Engineer: A tryptophan sits in a strand at the heart of this site, on an SH3-like domain-containing protein from Rhodospirillaceae. The binder is a nanobody.

The target sequence is: MPRHRSLAGTSFSLIAALLLLAPQTQAQEQVQAQENGAEAASEAPRESGVSTGLPLPRFASLRSDKVNLRRGPGVRYPVDWVYLKRDLPVEVIGEFDTWRKIRDPEGTEGWVHQSMLSGRRTLIVTGGEPVDLTAEADPDSPPRAHVEPGVLGHLLTCQANARTCRAEINDLTGFLPRDRLWGIHRGEQVD

The starting nanobody is: EVQLVESGGGLVQPGGSLRLSCAASGFIFSYYIMSWVRQAPGKGLEWIGRILDDDGTSYNPSLKSLVTISRDNSKNTLYLQMNSLRAEDTATYYCAKERLFLSPENNGIGADYWGQGTTVTVSS

A model of the two together, with the target as the first chain:
Amino acid sequence: MPRHRSLAGTSFSLIAALLLLAPQTQAQEQVQAQENGAEAASEAPRESGVSTGLPLPRFASLRSDKVNLRRGPGVRYPVDWVYLKRDLPVEVIGEFDTWRKIRDPEGTEGWVHQSMLSGRRTLIVTGGEPVDLTAEADPDSPPRAHVEPGVLGHLLTCQANARTCRAEINDLTGFLPRDRLWGIHRGEQVD
Amino acid sequence: EVQLVESGGGLVQPGGSLRLSCAASGFIFSYYIMSWVRQAPGKGLEWIGRILDDDGTSYNPSLKSLVTISRDNSKNTLYLQMNSLRAEDTATYYCAKERLFLSPENNGIGADYWGQGTTVTVSS
């Protein structure tokens, strides 16, 4: 009998309610919104990476399904974390020699070797409910697929002021709402 | 709010089997690596294993033959199947949510959120 009461999610009890401020959910949406907001507001030249000359920040993707995230730019620095998802979009926010400082969708930062990154653009569908991969850029056009949040795809093209981006999900091409994606800066032109 | 509610614990005899469940809510379940952790009475936390969004798994080598982790994204539920249970498997078992696609290197506990746990007692 006692187990029946403890099952109620109502019991929130402890810190569960305080976890309503859970940094993860707020950080994820806030990171997406703030990055979209902050990046779109700035049309000033972005910094160039000291090793590559490419813009910072810039999106890249993980080349392997096992990528060490190090505390610093070198094999001598400890690895506390490992990414386990090929094609995960990340922001390159720093460069040193052959090493790249990256930031992921949840704001976690660290260093990876350049060989673990690809310039091919990818995205993650965000939010709490599925979105349509539409046949045309108009978001009211017919859907080709129903895409769950958390799905990774390839970002193909996106006009700077577009509300949808052209993407590929599991070999199916279509358009996704820009505000439901992590992997592109606000106002960024891709291709 | 993130909620993880474990169930399925109880008393089981040595050599028995048990399946634990973890109902998840408050986050996009399919997005995250999920894991199981346990704590035997008077001991520290022990990582059991984790499961990726694509159902790939990795296990604590000392427990690998004992356990199987699975998930059902349509039900937002994580499972732990345990077989051939021994007295030393008596513990409180916790479902845990890890960071987005990020895992600690080697047998580490990387979870940000844990449930209340469910107690398994293996006794003859």

How do they meet?

Analyst: Structures and outcomes here are computed rather than measured, with each edit judged by how a structure prediction model scores the interface. Numbering is sequential along each chain, with no antibody scheme.

The binder's CDR3 loop runs along the target from Val79 to Lys85, making backbone hydrogen bonds and setting Arg99, Leu102 and Pro104 against that tryptophan, Trp81. In CDR2, Asp53 forms a salt bridge with target Lys85. CDR1 reaches target Glu106 and a patch around Pro149. This design is our first baseline, meaning the best so far, on which each edit is made.

Engineer: What does Leu100→His do in CDR3?

Analyst: It is predicted to be deleterious. Leu100 rests against target Pro105 and Glu106, and its backbone hydrogen-bonds to Glu106. With histidine, no reliable binding arrangement emerges. The backbone could in principle make the same bond, so the likelier problem is a polar ring fitting less well than leucine's hydrocarbon chain.

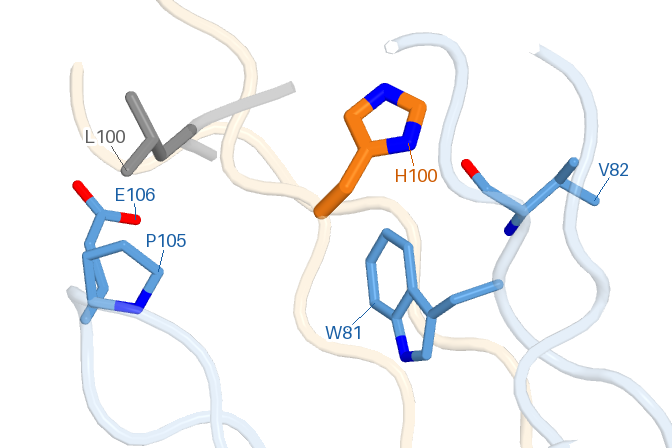
Leu100→His is overlaid on the baseline pose, with the old side chain gray, the new one orange, and target Trp81, Val82, Pro105 and Glu106 blue. Each close-up shows one of several predicted models, with close polar atoms joined by dashes; the text counts only contacts that most of the models share.

Engineer: And Arg99→Asn, next door?

Analyst: Predicted affinity decreases sharply. Arg99 lies against target Trp81, whereas the asparagine design cannot be placed with confidence. Arginine offers an aromatic ring both a long chain and a flat, positively charged tip, and short, neutral asparagine probably replaces neither.

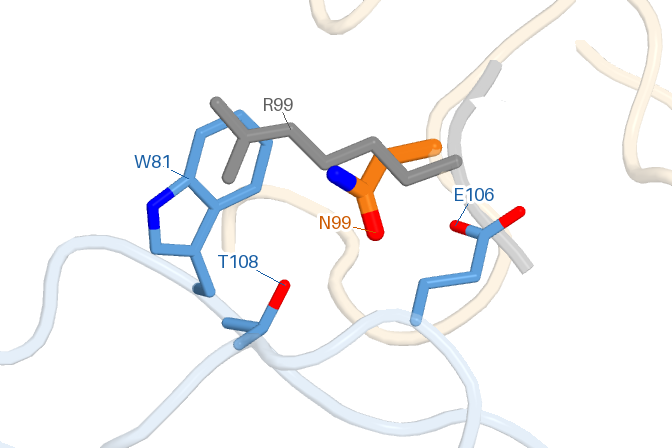
Arg99→Asn is shown on the baseline pose beside target Trp81, Glu106 and Thr108.

Engineer: How does Arg50→Phe fare in CDR2?

Analyst: It is far inferior by the score. Arg50 has no consistent contact with the target, yet replacing it leaves the pose uncertain. The contacts don't explain this, though the arginine may support the binder's own loops.

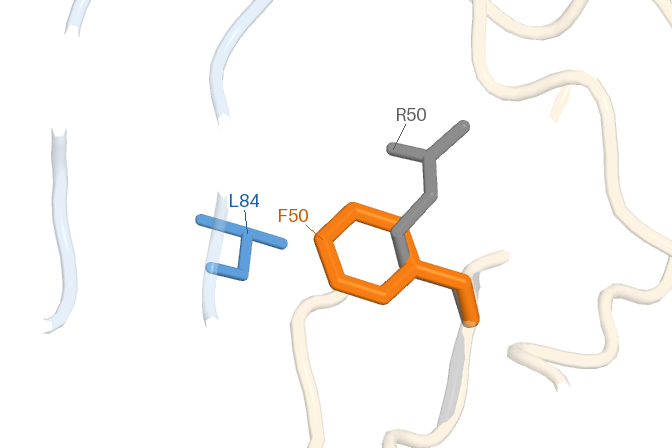
Arg50→Phe is overlaid on the baseline pose with target Leu84.

Engineer: What about Leu102→Tyr/Ser103→Asp in CDR3?

Analyst: That design underperforms badly in silico. In the baseline, Leu102 nestles among target Trp81, Tyr83 and Thr108, while Ser103 pairs its backbone with target Val82 and touches Leu84. The edited design has no dependable pose. Tyrosine may be too bulky, or aspartate's charge may be unwelcome beside hydrophobic residues, but the two effects can't be separated.

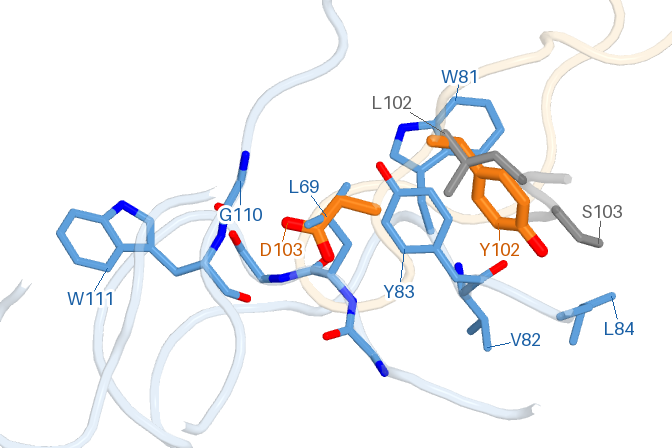
Leu102→Tyr/Ser103→Asp appears on the baseline pose, with target residues including Trp81, Val82, Tyr83 and Leu84.

Engineer: Suppose the edits stay aliphatic, with Leu100→Val/Leu102→Ile?

Analyst: The pair is predicted to be strongly deleterious. The two leucines cover target residues around Pro105 and Trp81, and without them the nanobody's placement is unresolved. Both replacements branch closer to the backbone, which suggests that shape matters as well as hydrophobicity at one or both positions.

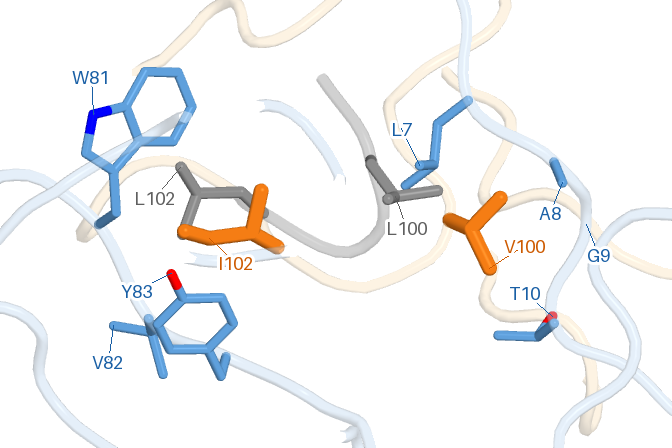
Leu100→Val/Leu102→Ile is shown with target residues including Trp81, Val82 and Tyr83.

Engineer: What happens with Tyr31→Asp/Leu102→Val, spanning CDR1 and CDR3?

Analyst: There is a large decrease in predicted affinity. Tyr31 lies on target Ile124, Pro149 and Gly150 and hydrogen-bonds to the backbone of Val125. Aspartate swaps that ring for a charge, while valine shortens the side chain facing target Trp81. No trustworthy pose results, and either edit could be responsible.

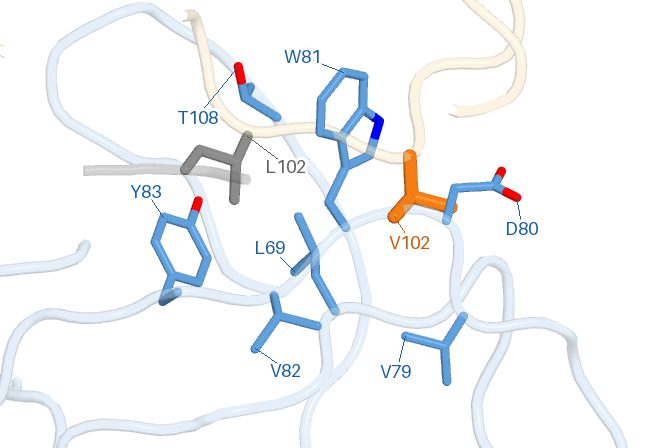
Leu102→Val is overlaid on the baseline pose near target Trp81, Tyr83 and Thr108.

Engineer: And Arg99→Gly alone?

Analyst: By the score, it is much inferior to the baseline. Glycine has no side chain to lay against target Trp81, and the complex becomes ill-defined. Lost packing is a plausible cause, as with asparagine, and extra loop flexibility may add to it.

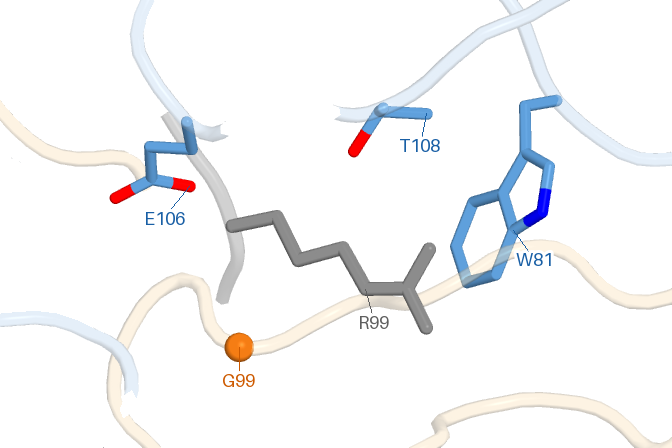
Arg99→Gly appears on the baseline pose with target Trp81, Glu106 and Thr108.

Engineer: How does Leu100→Asn/Tyr113→Phe compare, with both edits in CDR3?

Analyst: It underperforms by a wide margin in silico and yields no convincing pose. Tyr113 only grazes target Ala22 and Pro23, whereas Leu100 sits against target Pro105 and Glu106. Given the histidine result, a polar residue at 100 is the natural suspect, although this design doesn't isolate it.

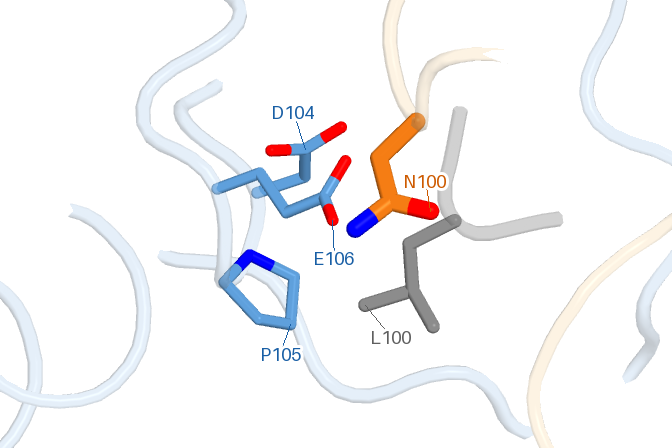
Leu100→Asn is placed on the baseline pose beside target Asp104, Pro105 and Glu106.

Engineer: What about Gly26→Tyr/Arg99→Val, in CDR1 and CDR3?

Analyst: Predicted affinity decreases, so the starting design remains the baseline. Gly26 makes no lasting target contact, and the new pose is too uncertain to interpret. Valine may fail to cover target Trp81 as arginine does, but the tyrosine's contribution, helpful or harmful, is unknown.

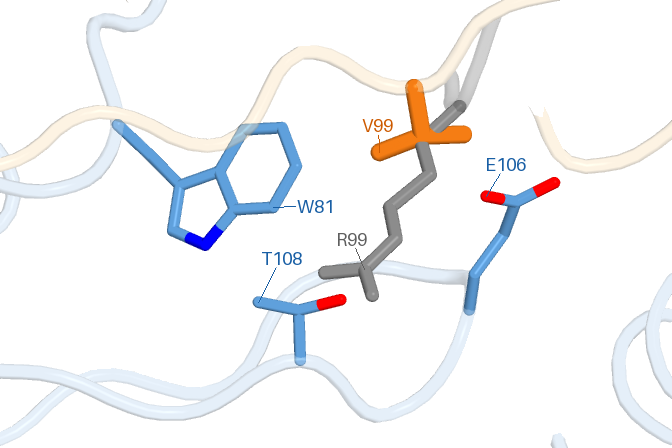
Arg99→Val is overlaid on the baseline pose near target Trp81, Glu106 and Thr108.

Engineer: Further along CDR3, what does Glu105→Pro do?

Analyst: It is superior by the score and becomes the baseline. The binder's Glu105 touches target Val79 and Val82 and shares a backbone hydrogen bond with Asp80. Proline gives up that bond and lies against Val79 and Asp80 as the pose shifts. Its ring may hold the loop in a suitable shape, and removing a negative charge near target Asp80 could also help.

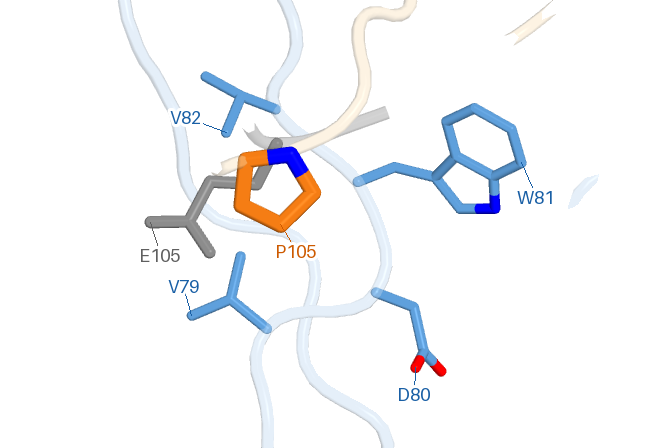
Glu105→Pro is shown alongside target Val79, Asp80, Trp81 and Val82.

Engineer: On that baseline, how does Arg99→Met fare?

Analyst: The edit is predicted to be deleterious, so arginine stays. Methionine keeps the contact with target Trp81 and adds one with Thr108, in an altered pose. Touching the ring is apparently not enough. Arginine's positive charge may matter, through attraction to the aromatic face or to nearby target Glu106, which would fit all the replacements at this position.

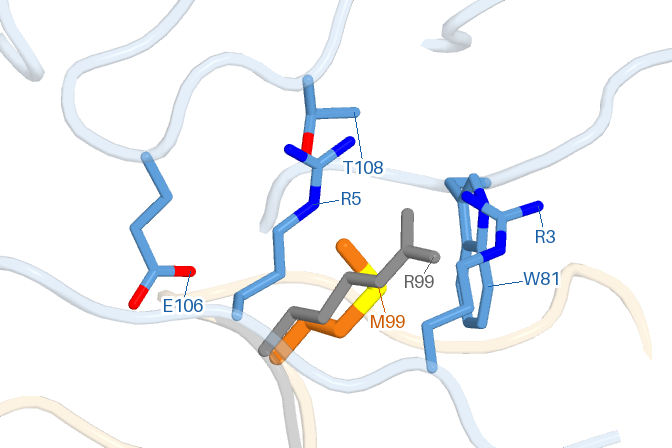
Arg99→Met is shown with target residues including Trp81, Glu106 and Thr108.

Engineer: And the binder's Pro105→Gly?

Analyst: Predicted affinity decreases steeply. Proline rests on target Val79 and Asp80, while the glycine design has no clear placement. Glycine is also uncharged, so charge removal alone seems unlikely to explain proline's advantage over glutamate. Backbone restraint, side-chain packing or both probably count.

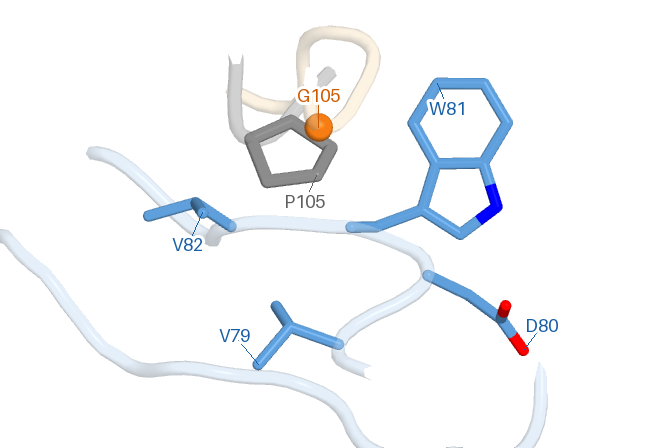
Pro105→Gly appears on the baseline pose beside target Val79, Asp80, Trp81 and Val82.

Engineer: Back in CDR1, what comes of Tyr31→Phe?

Analyst: This design outperforms the baseline in silico and replaces it. With the binder's Pro105 in place, Tyr31 contacts target Gly150 and Val151 and no longer has its original hydrogen bond to Val125. Phenylalanine settles against target Ile124 and Gly150. A hydroxyl without a partner is costly to bury, so a plain ring may suit this largely nonpolar patch better.

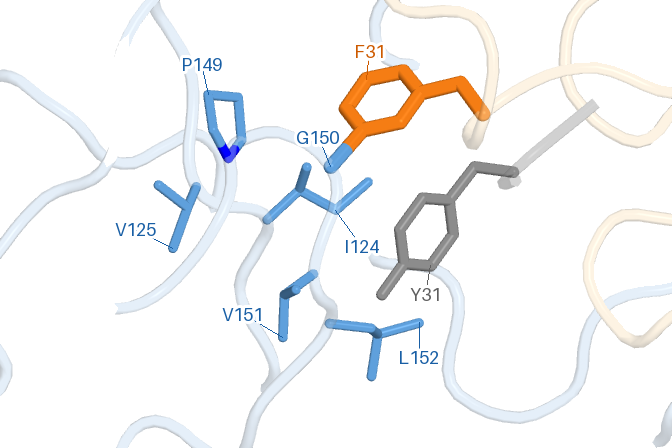
Tyr31→Phe is shown among target residues including Ile124, Pro149, Gly150 and Val151.

Engineer: What about Ile28→Asp in the same loop?

Analyst: It is predicted to be highly deleterious. Ile28 leans on target Pro149, whereas aspartate loses that contact and brings a negative charge close to target Glu148. The binder's Phe31 also loses its contact with target Ile124. Repulsion and poorer packing together offer a likely explanation.

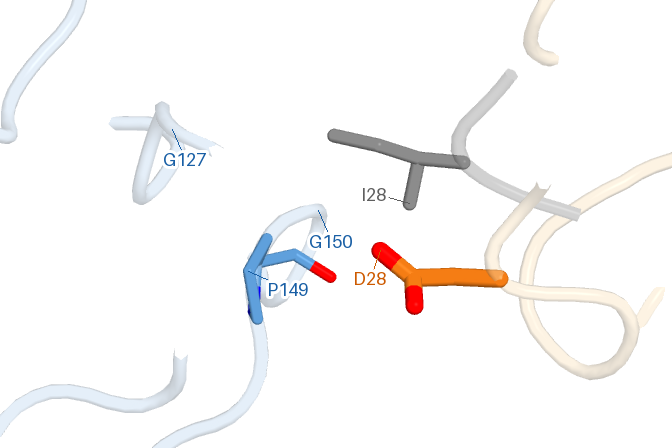
Ile28→Asp is shown near target Gly127, Pro149 and Gly150.

Engineer: How does Tyr32→Phe turn out, also in CDR1?

Analyst: It is inferior by the score, and tyrosine is kept. Tyr32 both hydrogen-bonds to target Glu106 and rests against it. Phenylalanine only brushes that residue, and the pose moves. This is the same chemical change as at position 31, but here the hydroxyl has a partner, which probably accounts for the opposite outcome.

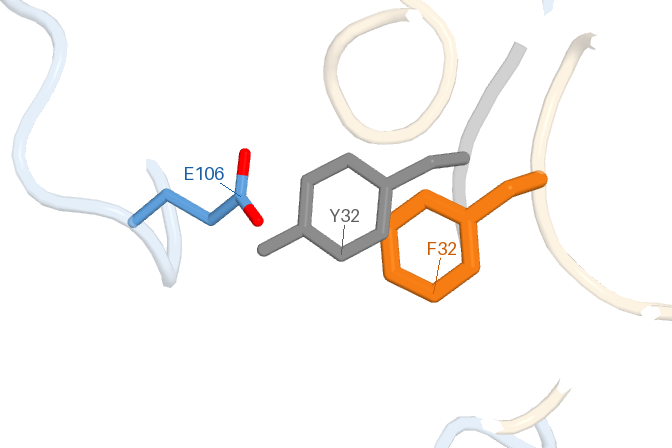
Tyr32→Phe is shown with target Glu106.

Engineer: And Ser30→Arg/Ser103→Val, in CDR1 and CDR3?

Analyst: Predicted affinity increases, and both edits enter the baseline. Ser30 only skims target Pro149 at this stage, and Arg30 finds no consistent partner. Val103 keeps serine's backbone hydrogen bond with target Val82 and its contact with Leu84, while the binder's Pro105 regains contact with target Asp80. Valine favors an extended backbone and offers Leu84 a more hydrophobic neighbor, which could explain the gain, but neither edit can be credited alone.

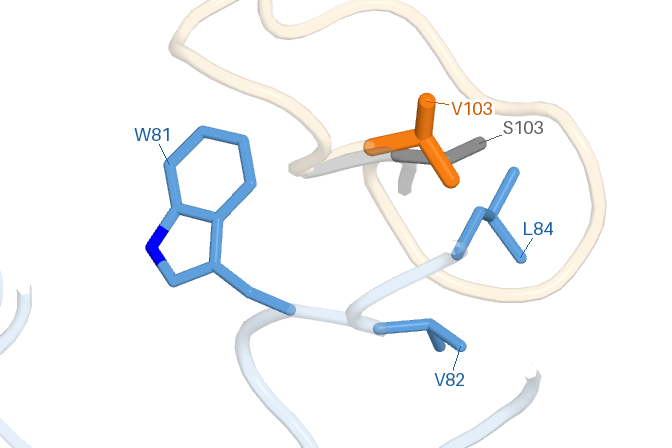
Ser103→Val is shown beside target Trp81, Val82 and Leu84.

Engineer: Which design is best overall?

Analyst: The one carrying Ser30→Arg/Tyr31→Phe/Ser103→Val/Glu105→Pro, which is far superior to the start by the score and has a confidently predicted interface.

Its sequence is: EVQLVESGGGLVQPGGSLRLSCAASGFIFRFYIMSWVRQAPGKGLEWIGRILDDDGTSYNPSLKSLVTISRDNSKNTLYLQMNSLRAEDTATYYCAKERLFLVPPNNGIGADYWGQGTTVTVSS

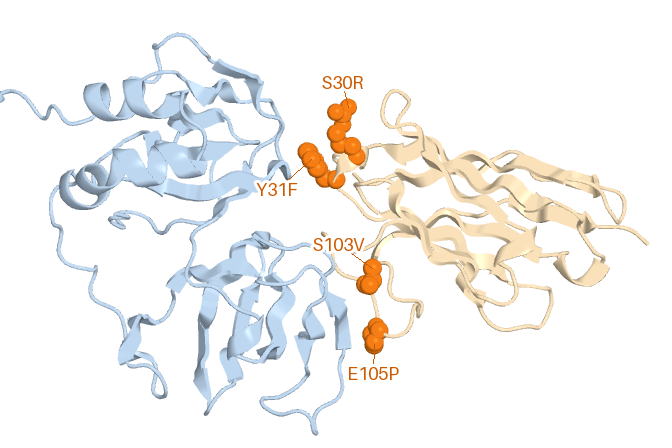
The whole final complex shows the target in pale blue and the binder in pale orange, with side chains that differ from the start as orange spheres.

Engineer: So what does this target want from a binder?

Analyst: The predictions favor a CDR3 that pairs its backbone with target Val82 and Leu84, through Val103 and Phe101, and surrounds target Trp81 with Arg99, Leu102 and Pro104. They prefer long, positive arginine at binder position 99, leucine at 100 and rigid proline at 105. Leucine at 102 and valine at 103 also appear suitable, though that evidence comes from paired edits.

In CDR1, they favor hydrophobic Ile28 against target Pro149, a plain aromatic ring at 31 over target Gly150, and Tyr32 with its hydroxyl for target Glu106. In CDR2, Arg50 is preferred to phenylalanine despite lacking a steady contact, and Asp53 retains its salt bridge to target Lys85, although no edit tests it.

The changes predicted to be worth avoiding are a negative charge near target Glu148, a short or neutral side chain at binder position 99, a polar one at 100, glycine at 105, and loss of the hydroxyl at 32.